Q: The target is a DUF2835 family protein from Nitrospirota, or possibly one domain of it: MPEVRVFLDISAQEFLAYYQGRADAVLARANDGRTVQFPARVLRPFLTRQGIVGEFLIRFDEQQKFVAIQRLHEEAPPSRTSETS

The starting binder is a nanobody: QVQLVESGGGLVQAGGSLRLSCAASGFIVSDYSSGWYRQAPGKQRELVAAIEPSGSTSYADFVEGRFTISRGNAKNTVYLQMNSLSVEDTAVYYCATDVIVRRGSAMRYWGQGTQVTVSS

This is the structural model for those sequences.
């Protein structure tokens, strides 16, 4: 299953276009030089006042459809644990 | 701020022609990849034609040589010339551009669409 690493730095102001319905996808340069496309909506959980900043691992299926995204470097979420919902 | 505004749609008889325009503001349109998409009722939005910063163009198979994408850089506008129209071309046509945000990522921006209706 293909995985790519990207660094994102999208300001909260720039990401506002998604909430306004003016934009729906992000295209990012992977660390290996490929350009990948994925839905902007999947970045919502990572949005802060600083925007969407950091390195992410993105998984796609064999048909190049988005499967999953995770942040690679910890900005450990306060009080959140993976065992509790 | 980035804005795309489509125009040029309307009602046309089969076999006729229309020219769609997509006026861009807030960025220089020739710096980014742009495309025309269409969506008929009950169908998914589909790519019609694309143009790259280099000027390279590409077309969906259903276009069959009937449409031409181009750019007027002095007017900051992307065009779609549509010839030999048939009823299957009836759809809302949307312009989209992949506009760079910080650090080289892009977001795909959309216009509001223009209706094209082909009567038999």

Where do they meet?

A: The structures and binding changes here all come from computation, with no laboratory measurement. Numbering is sequential along each chain and follows no antibody scheme.

The nanobody lays its CDR3 loop across target strands and a neighbouring helix. Binder Ala106, Arg108 and framework Trp110 form backbone hydrogen bonds along the target stretch from Arg22 to Leu27. Binder Arg102 and Arg103 form salt bridges with target Asp9, while binder Tyr109 rests against target Ala17, Arg22 and Ala23. This design is the current lead until a mutant beats it.

Q: What is the expected outcome of Ser105Leu in the binder?

A: Binding is likely improved, and this mutant becomes the current lead. Serine at this CDR3 position touches only target Ala28, whereas leucine also reaches Asp9 and Ile10, so its larger nonpolar side chain probably helps by spanning the two strands. Binder Arg102 and Gly104 gain hydrogen bonds to the backbones of target Asp9 and Arg29, respectively, though binder Met107 loses its packing against target Phe15.

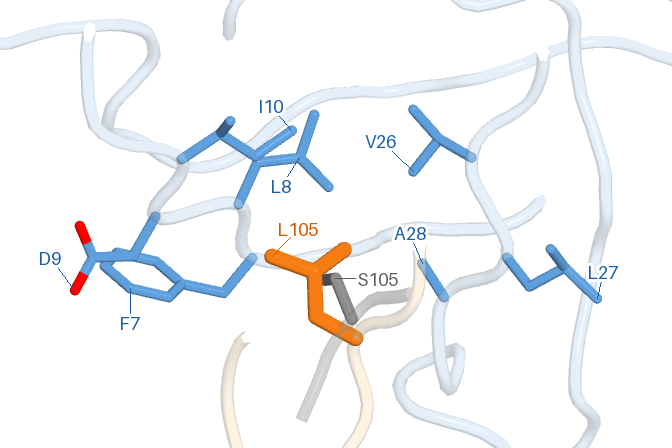
Ser105Leu, with the old side chain in gray, the new one in orange and target residues, including Asp9, Ile10 and Ala28, in blue. Each close-up shows one of several predicted models, with close polar atoms joined by dashes; the discussion ignores those that don't recur across predictions.

Q: I only have budget for mutants that improve binding. Does Arg103Pro qualify?

A: It doesn't; predicted binding drops sharply. Arg103 has no stable target contact in the current lead, yet the mutant cannot be placed reliably on the target. Lost side-chain contacts don't explain this result.

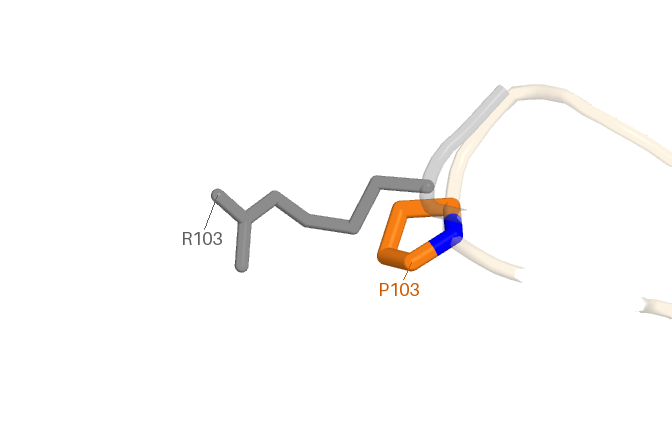
Arg103Pro, with no target residue near enough to show.

Q: If Gly104Glu were built, would it beat the current lead?

A: Probably not; it is predicted to fall far short. The glycine's backbone hydrogen-bonds to that of target Arg29, and with glutamate no dependable binding arrangement emerges. The loop may need glycine's small size or backbone freedom to make that bond.

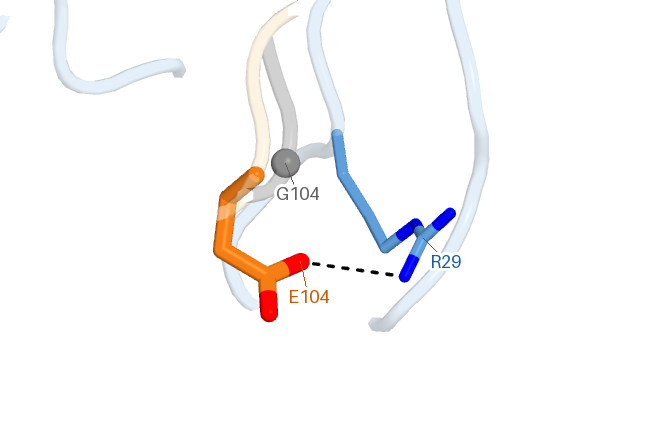
Gly104Glu beside target Arg29.

Q: How is Leu105Phe expected to compare with the current lead?

A: Binding is likely much impaired. Phenylalanine keeps leucine's contacts with target Asp9, Ile10 and Ala28 and adds Leu8, so the contacts alone don't account for the drop. A rigid aromatic ring may fit these strands less comfortably despite touching more of them.

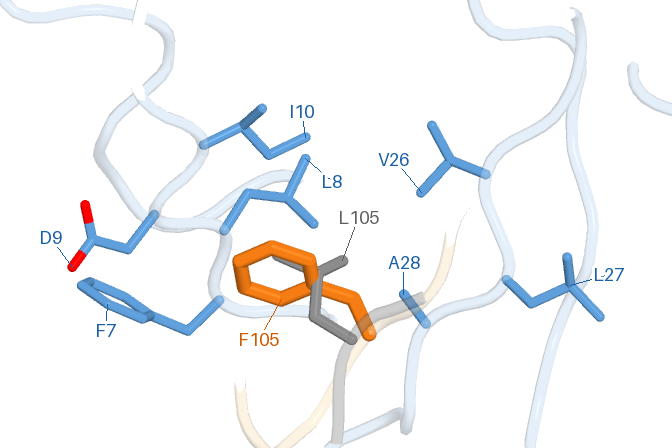
Leu105Phe among target Leu8, Asp9, Ile10 and Ala28.

Q: Does Tyr109Val earn a place in my budget?

A: No; computed binding goes far down. Tyrosine, at the end of CDR3, lies against target Ala17, Arg22 and Ala23, while the valine mutant finds no convincing placement. Valine is probably too short to cover this patch between helix and loop.

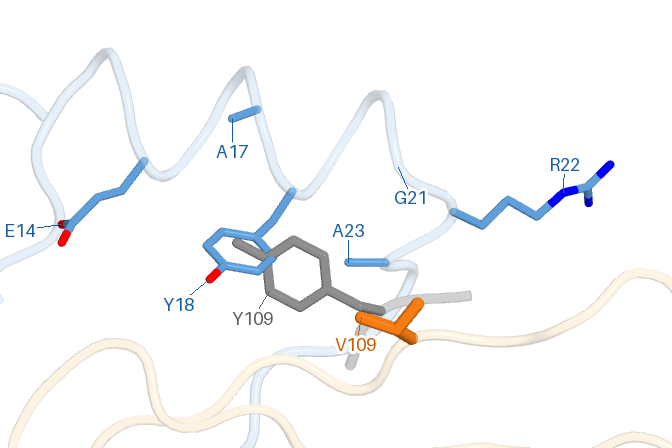
Tyr109Val near target Ala17, Arg22 and Ala23.

Q: Would Tyr109Ile outperform the current lead?

A: Probably not; expect much weaker binding. Isoleucine touches target Tyr18 but loses the tyrosine's contacts with Ala17, Arg22 and Ala23. Being hydrophobic seems insufficient here, perhaps because a branched side chain cannot stand in for a flat ring.

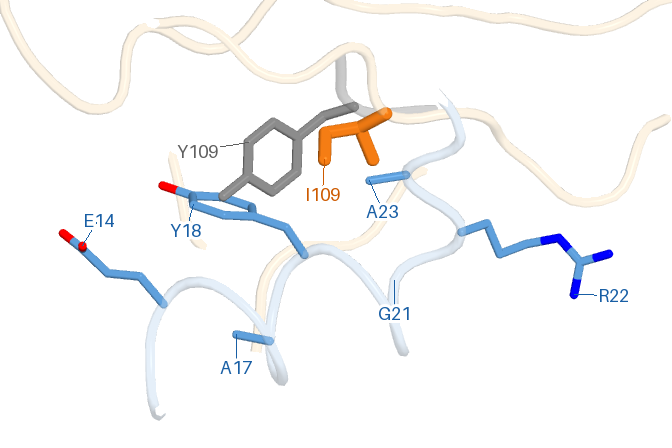
Tyr109Ile with target Ala17, Tyr18, Arg22 and Ala23.

Q: What is the forecast for Arg108Val?

A: Binding is likely to be severely impaired. Arg108 pairs its backbone with target Asp24 and Ala25 and also hydrogen-bonds to Gln37. The mutant's position on the target is uncertain. Valine's side chain cannot form hydrogen bonds, and losing the link to Gln37 might unsettle the backbone pairing too.

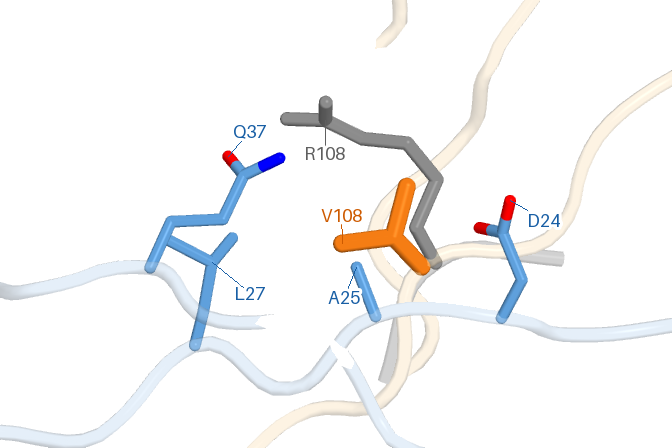
Arg108Val beside target Asp24, Ala25 and Gln37.

Q: Does Met107Phe qualify as an improvement?

A: It doesn't; modelled binding falls steeply. This CDR3 methionine only grazes its target neighbours, among them Ile10, Phe15, Ala23 and Val26, but phenylalanine yields no trustworthy complex. Light contact need not mean spare room: a flexible chain may fit where a ring cannot.

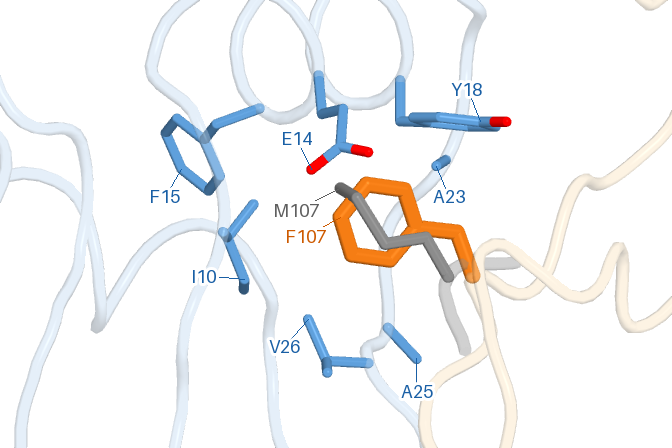
Met107Phe amid target Ile10, Phe15, Ala23 and Val26.

Q: Suppose Tyr109Glu were made. Would it beat the current lead?

A: Probably not; it is predicted to trail by a wide margin. The ring that meets target Ala17, Arg22 and Ala23 is gone, and no clear binding mode remains. Glutamate could in principle pair with the arginine, but a charge is presumably a poor cover for the alanines.

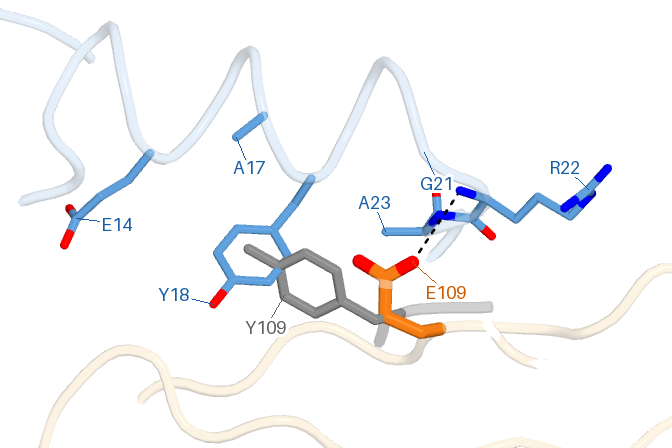
Tyr109Glu near target Ala17, Arg22 and Ala23.

Q: What should I expect from Arg102Gly?

A: Likely a large loss of binding. The arginine forms salt bridges with target Asp9 and Glu14, lies against Asp9 and hydrogen-bonds to its backbone. With glycine, the binder has no well-defined placement. The edit probably removes an electrostatic anchor and may also loosen CDR3.

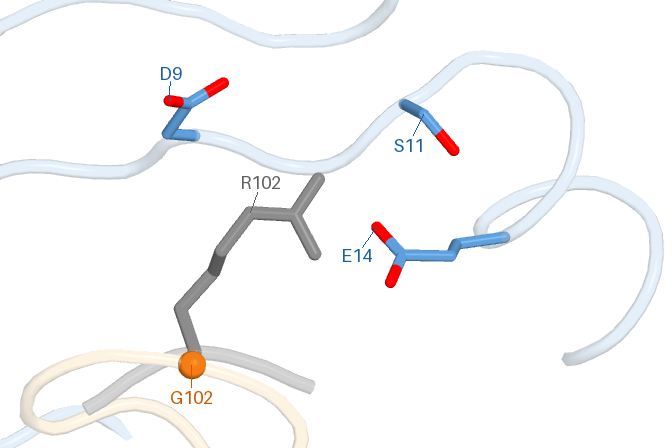
Arg102Gly with target Asp9, Ser11 and Glu14.

Q: Is Val101Leu worth paying for?

A: It is; predicted binding goes up, and the edit joins Ser105Leu in the current lead. Valine at this CDR3 position contacts target Glu14. Leucine keeps that contact and extends to Ile10, and the added hydrophobic packing plausibly outweighs binder Arg102 no longer resting against target Asp9.

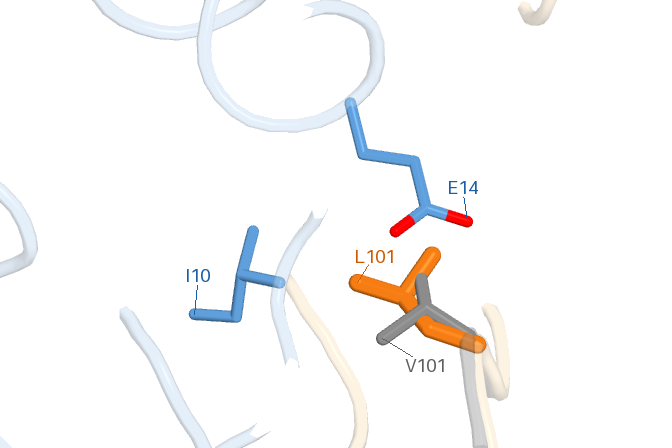
Val101Leu beside target Ile10 and Glu14.

Q: Would Leu101Arg do better than this new lead?

A: Probably not; it is expected to bind far less well. Leucine sits against target Ile10 and Glu14, whereas the arginine mutant cannot be positioned with confidence. Despite the nearby glutamate, this spot appears to prefer nonpolar packing to a long, charged side chain.

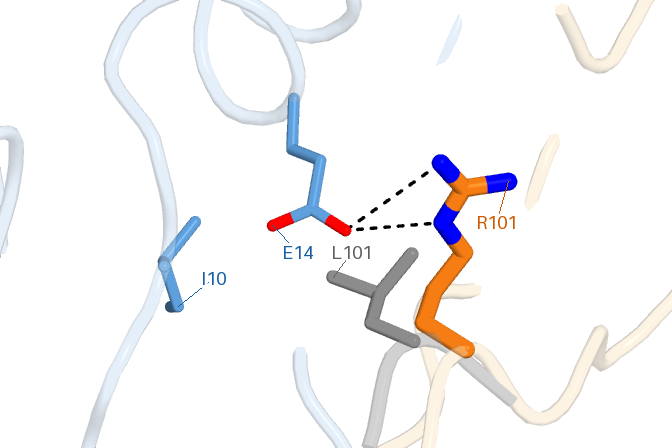
Leu101Arg beside target Ile10 and Glu14.

Q: How does Tyr109Asp compare with the current lead?

A: Binding is likely far weaker. In this lead the tyrosine contacts target Ala17 and Ala23, and aspartate leaves the complex unresolved. Short and charged, it probably shares glutamate's drawbacks with even less reach.

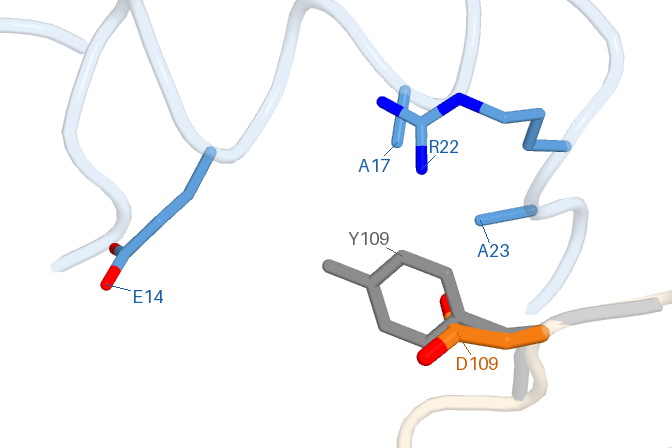
Tyr109Asp laid onto the earlier design's pose, with target Glu14, Ala17, Arg22 and Ala23.

Q: With Leu101 in place, does Arg103Pro qualify for my budget?

A: It doesn't; predicted binding is about flat, so the current lead stays. Arginine only brushes target Arg29, and proline makes no lasting contact. The same edit was heavily penalized before Val101Leu. The contacts don't explain the difference, but it warns that an outcome in one background may not transfer to another.

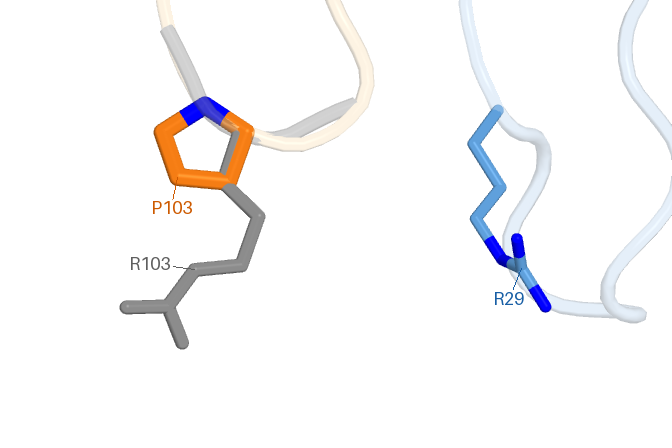
Arg103Pro near target Arg29.

Q: If Arg102Ser were built, would it come out ahead?

A: Probably not; its computed binding is much poorer. Serine loses the salt bridges to target Asp9 and Glu14 and hardly reaches Asp9. Binder Val2, Val99 and Leu101 pick up contacts with target Tyr18, but binder Val2, Leu105 and Arg108 lose their respective links to target Arg22, Asp9 and Gln37. This suggests that the arginine helps hold the wider interface in position.

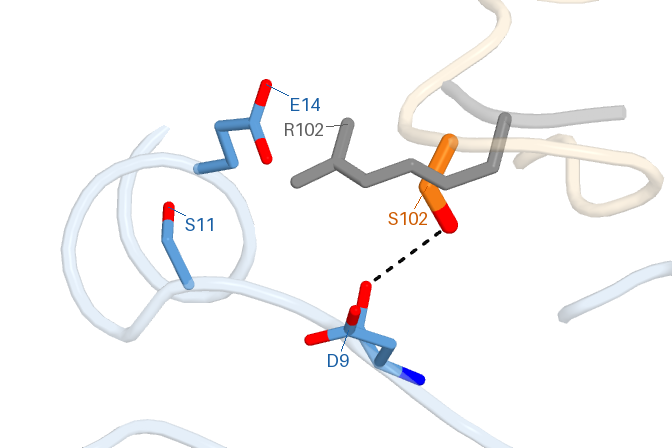
Arg102Ser with target Asp9, Ser11 and Glu14.

Q: What is the expected effect of Tyr32Asn?

A: Binding is likely improved, and the current lead takes this edit alongside the two leucines. Position 32 is in CDR1, where neither residue holds a steady contact with the target. Binder Arg102 regains its packing against target Asp9, so an indirect effect on CDR3 is possible, but the cause is unclear.

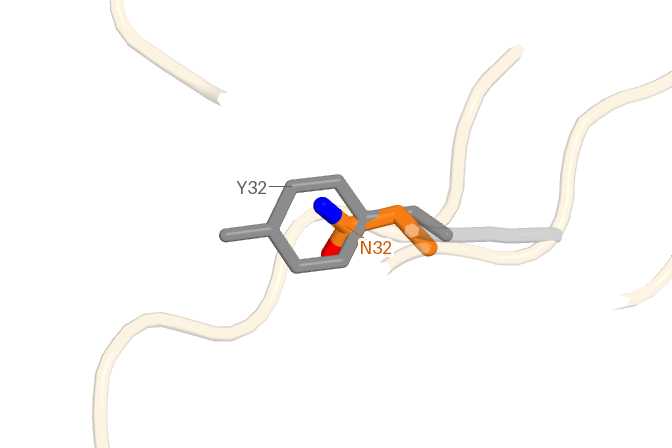
Tyr32Asn, with no target residue close enough to appear.

Q: Does Leu105Pro make the cut?

A: No; modelled binding goes down. Leucine now contacts target Asp9 and Ala28, while proline meets Leu8 and Ile10 instead. Binder Arg102 loses its packing and hydrogen bond with target Asp9, and trades its salt bridge to Glu14 for a backbone hydrogen bond. Binder Arg103 and Met107 gain contacts with target Asp9 and Phe15, respectively. Proline's constrained backbone may rearrange the loop at a net cost.

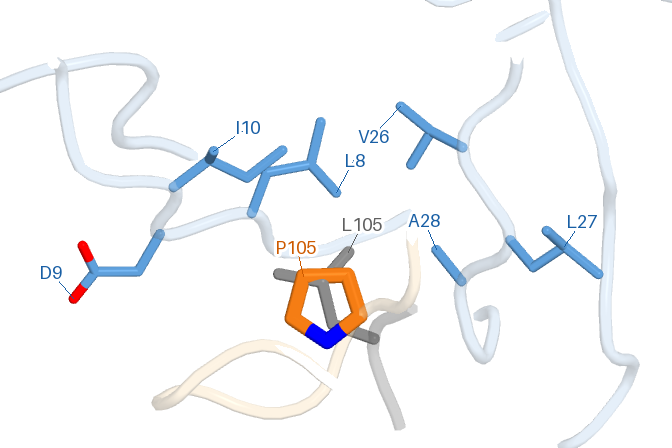
Leu105Pro among target Leu8, Asp9, Ile10 and Ala28.

Q: Would a Tyr109Phe mutant beat the current lead?

A: Probably not; they are predicted to be about even, and tyrosine stays. Phenylalanine keeps the same contacts with target Ala17, Arg22 and Ala23. Set beside the valine, isoleucine, glutamate and aspartate mutants, this suggests that the aromatic ring matters and the hydroxyl adds little.

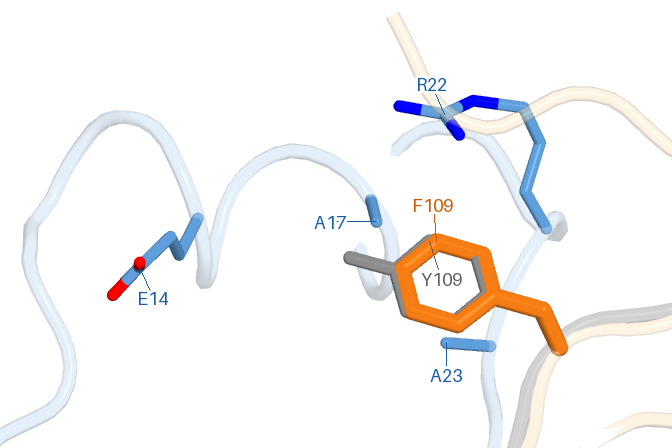
Tyr109Phe near target Ala17, Arg22 and Ala23.

Q: What is the prediction for Leu105Tyr?

A: Binding is likely impaired, so leucine stays. Tyrosine retains target Asp9 and Ala28, adds Ile10 and hydrogen-bonds to the Asp9 backbone. However, binder Leu101 loses its packing against target Ile10, as does binder Arg102 against Asp9. The bulky ring may gain its contacts at its neighbours' expense.

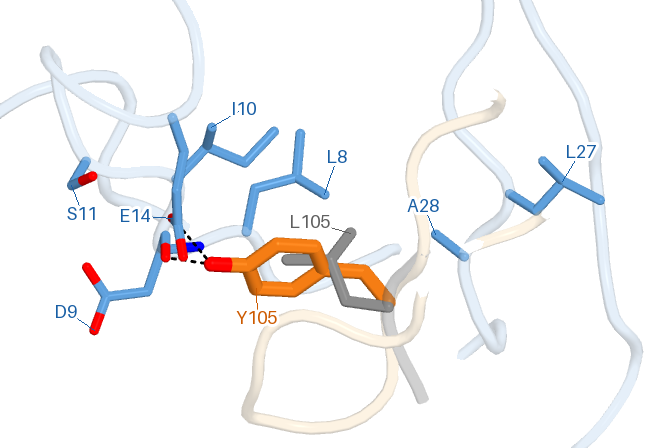
Leu105Tyr among target Asp9, Ile10, Glu14 and Ala28.

Q: Which design is best overall?

A: The one combining Tyr32Asn, Val101Leu and Ser105Leu. It is predicted to bind far better than the start, with a confidently modelled interface. Its sequence is: QVQLVESGGGLVQAGGSLRLSCAASGFIVSDNSSGWYRQAPGKQRELVAAIEPSGSTSYADFVEGRFTISRGNAKNTVYLQMNSLSVEDTAVYYCATDVILRRGLAMRYWGQGTQVTVSS

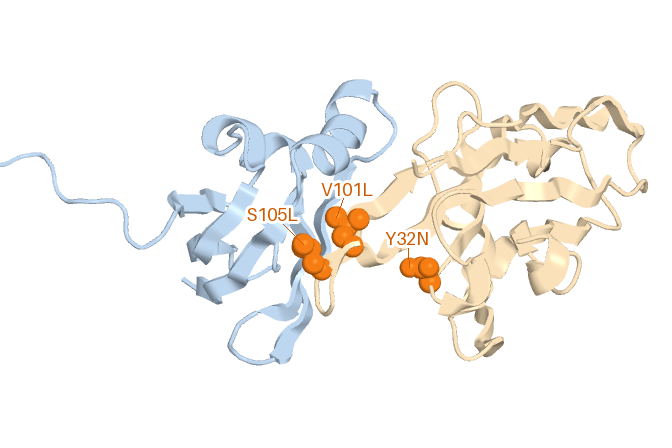
The whole complex, with the target in pale blue, the binder in pale orange and the side chains from Tyr32Asn, Val101Leu and Ser105Leu as orange spheres.

Q: What does this target want from a binder?

A: The predictions favor a CDR3 that pairs backbone to backbone with the target between Arg22 and Arg29, through binder Gly104, Ala106, Arg108 and the adjoining Trp110. Along that frame, they favor arginine at binder position 102 for the acidic target pair Asp9 and Glu14, and arginine at 108, within reach of target Gln37. Leucine suits both 101, against target Ile10 and Glu14, and 105, between target Asp9 and Ala28. Position 109 calls for an aromatic ring, either tyrosine or phenylalanine. Away from the direct contacts, asparagine is preferred to tyrosine at 32, for uncertain reasons.

They disfavor aromatic rings or proline at 105, phenylalanine in place of Met107, glutamate in place of Gly104, arginine at 101, small residues at 102, valine at 108, and branched aliphatic or acidic residues at 109. Proline at 103 is neutral at best. Extra contacts alone do not ensure better predicted binding, and the favored side chains appear to be those that fit their patch while preserving the backbone pairing and the Arg102 salt bridges.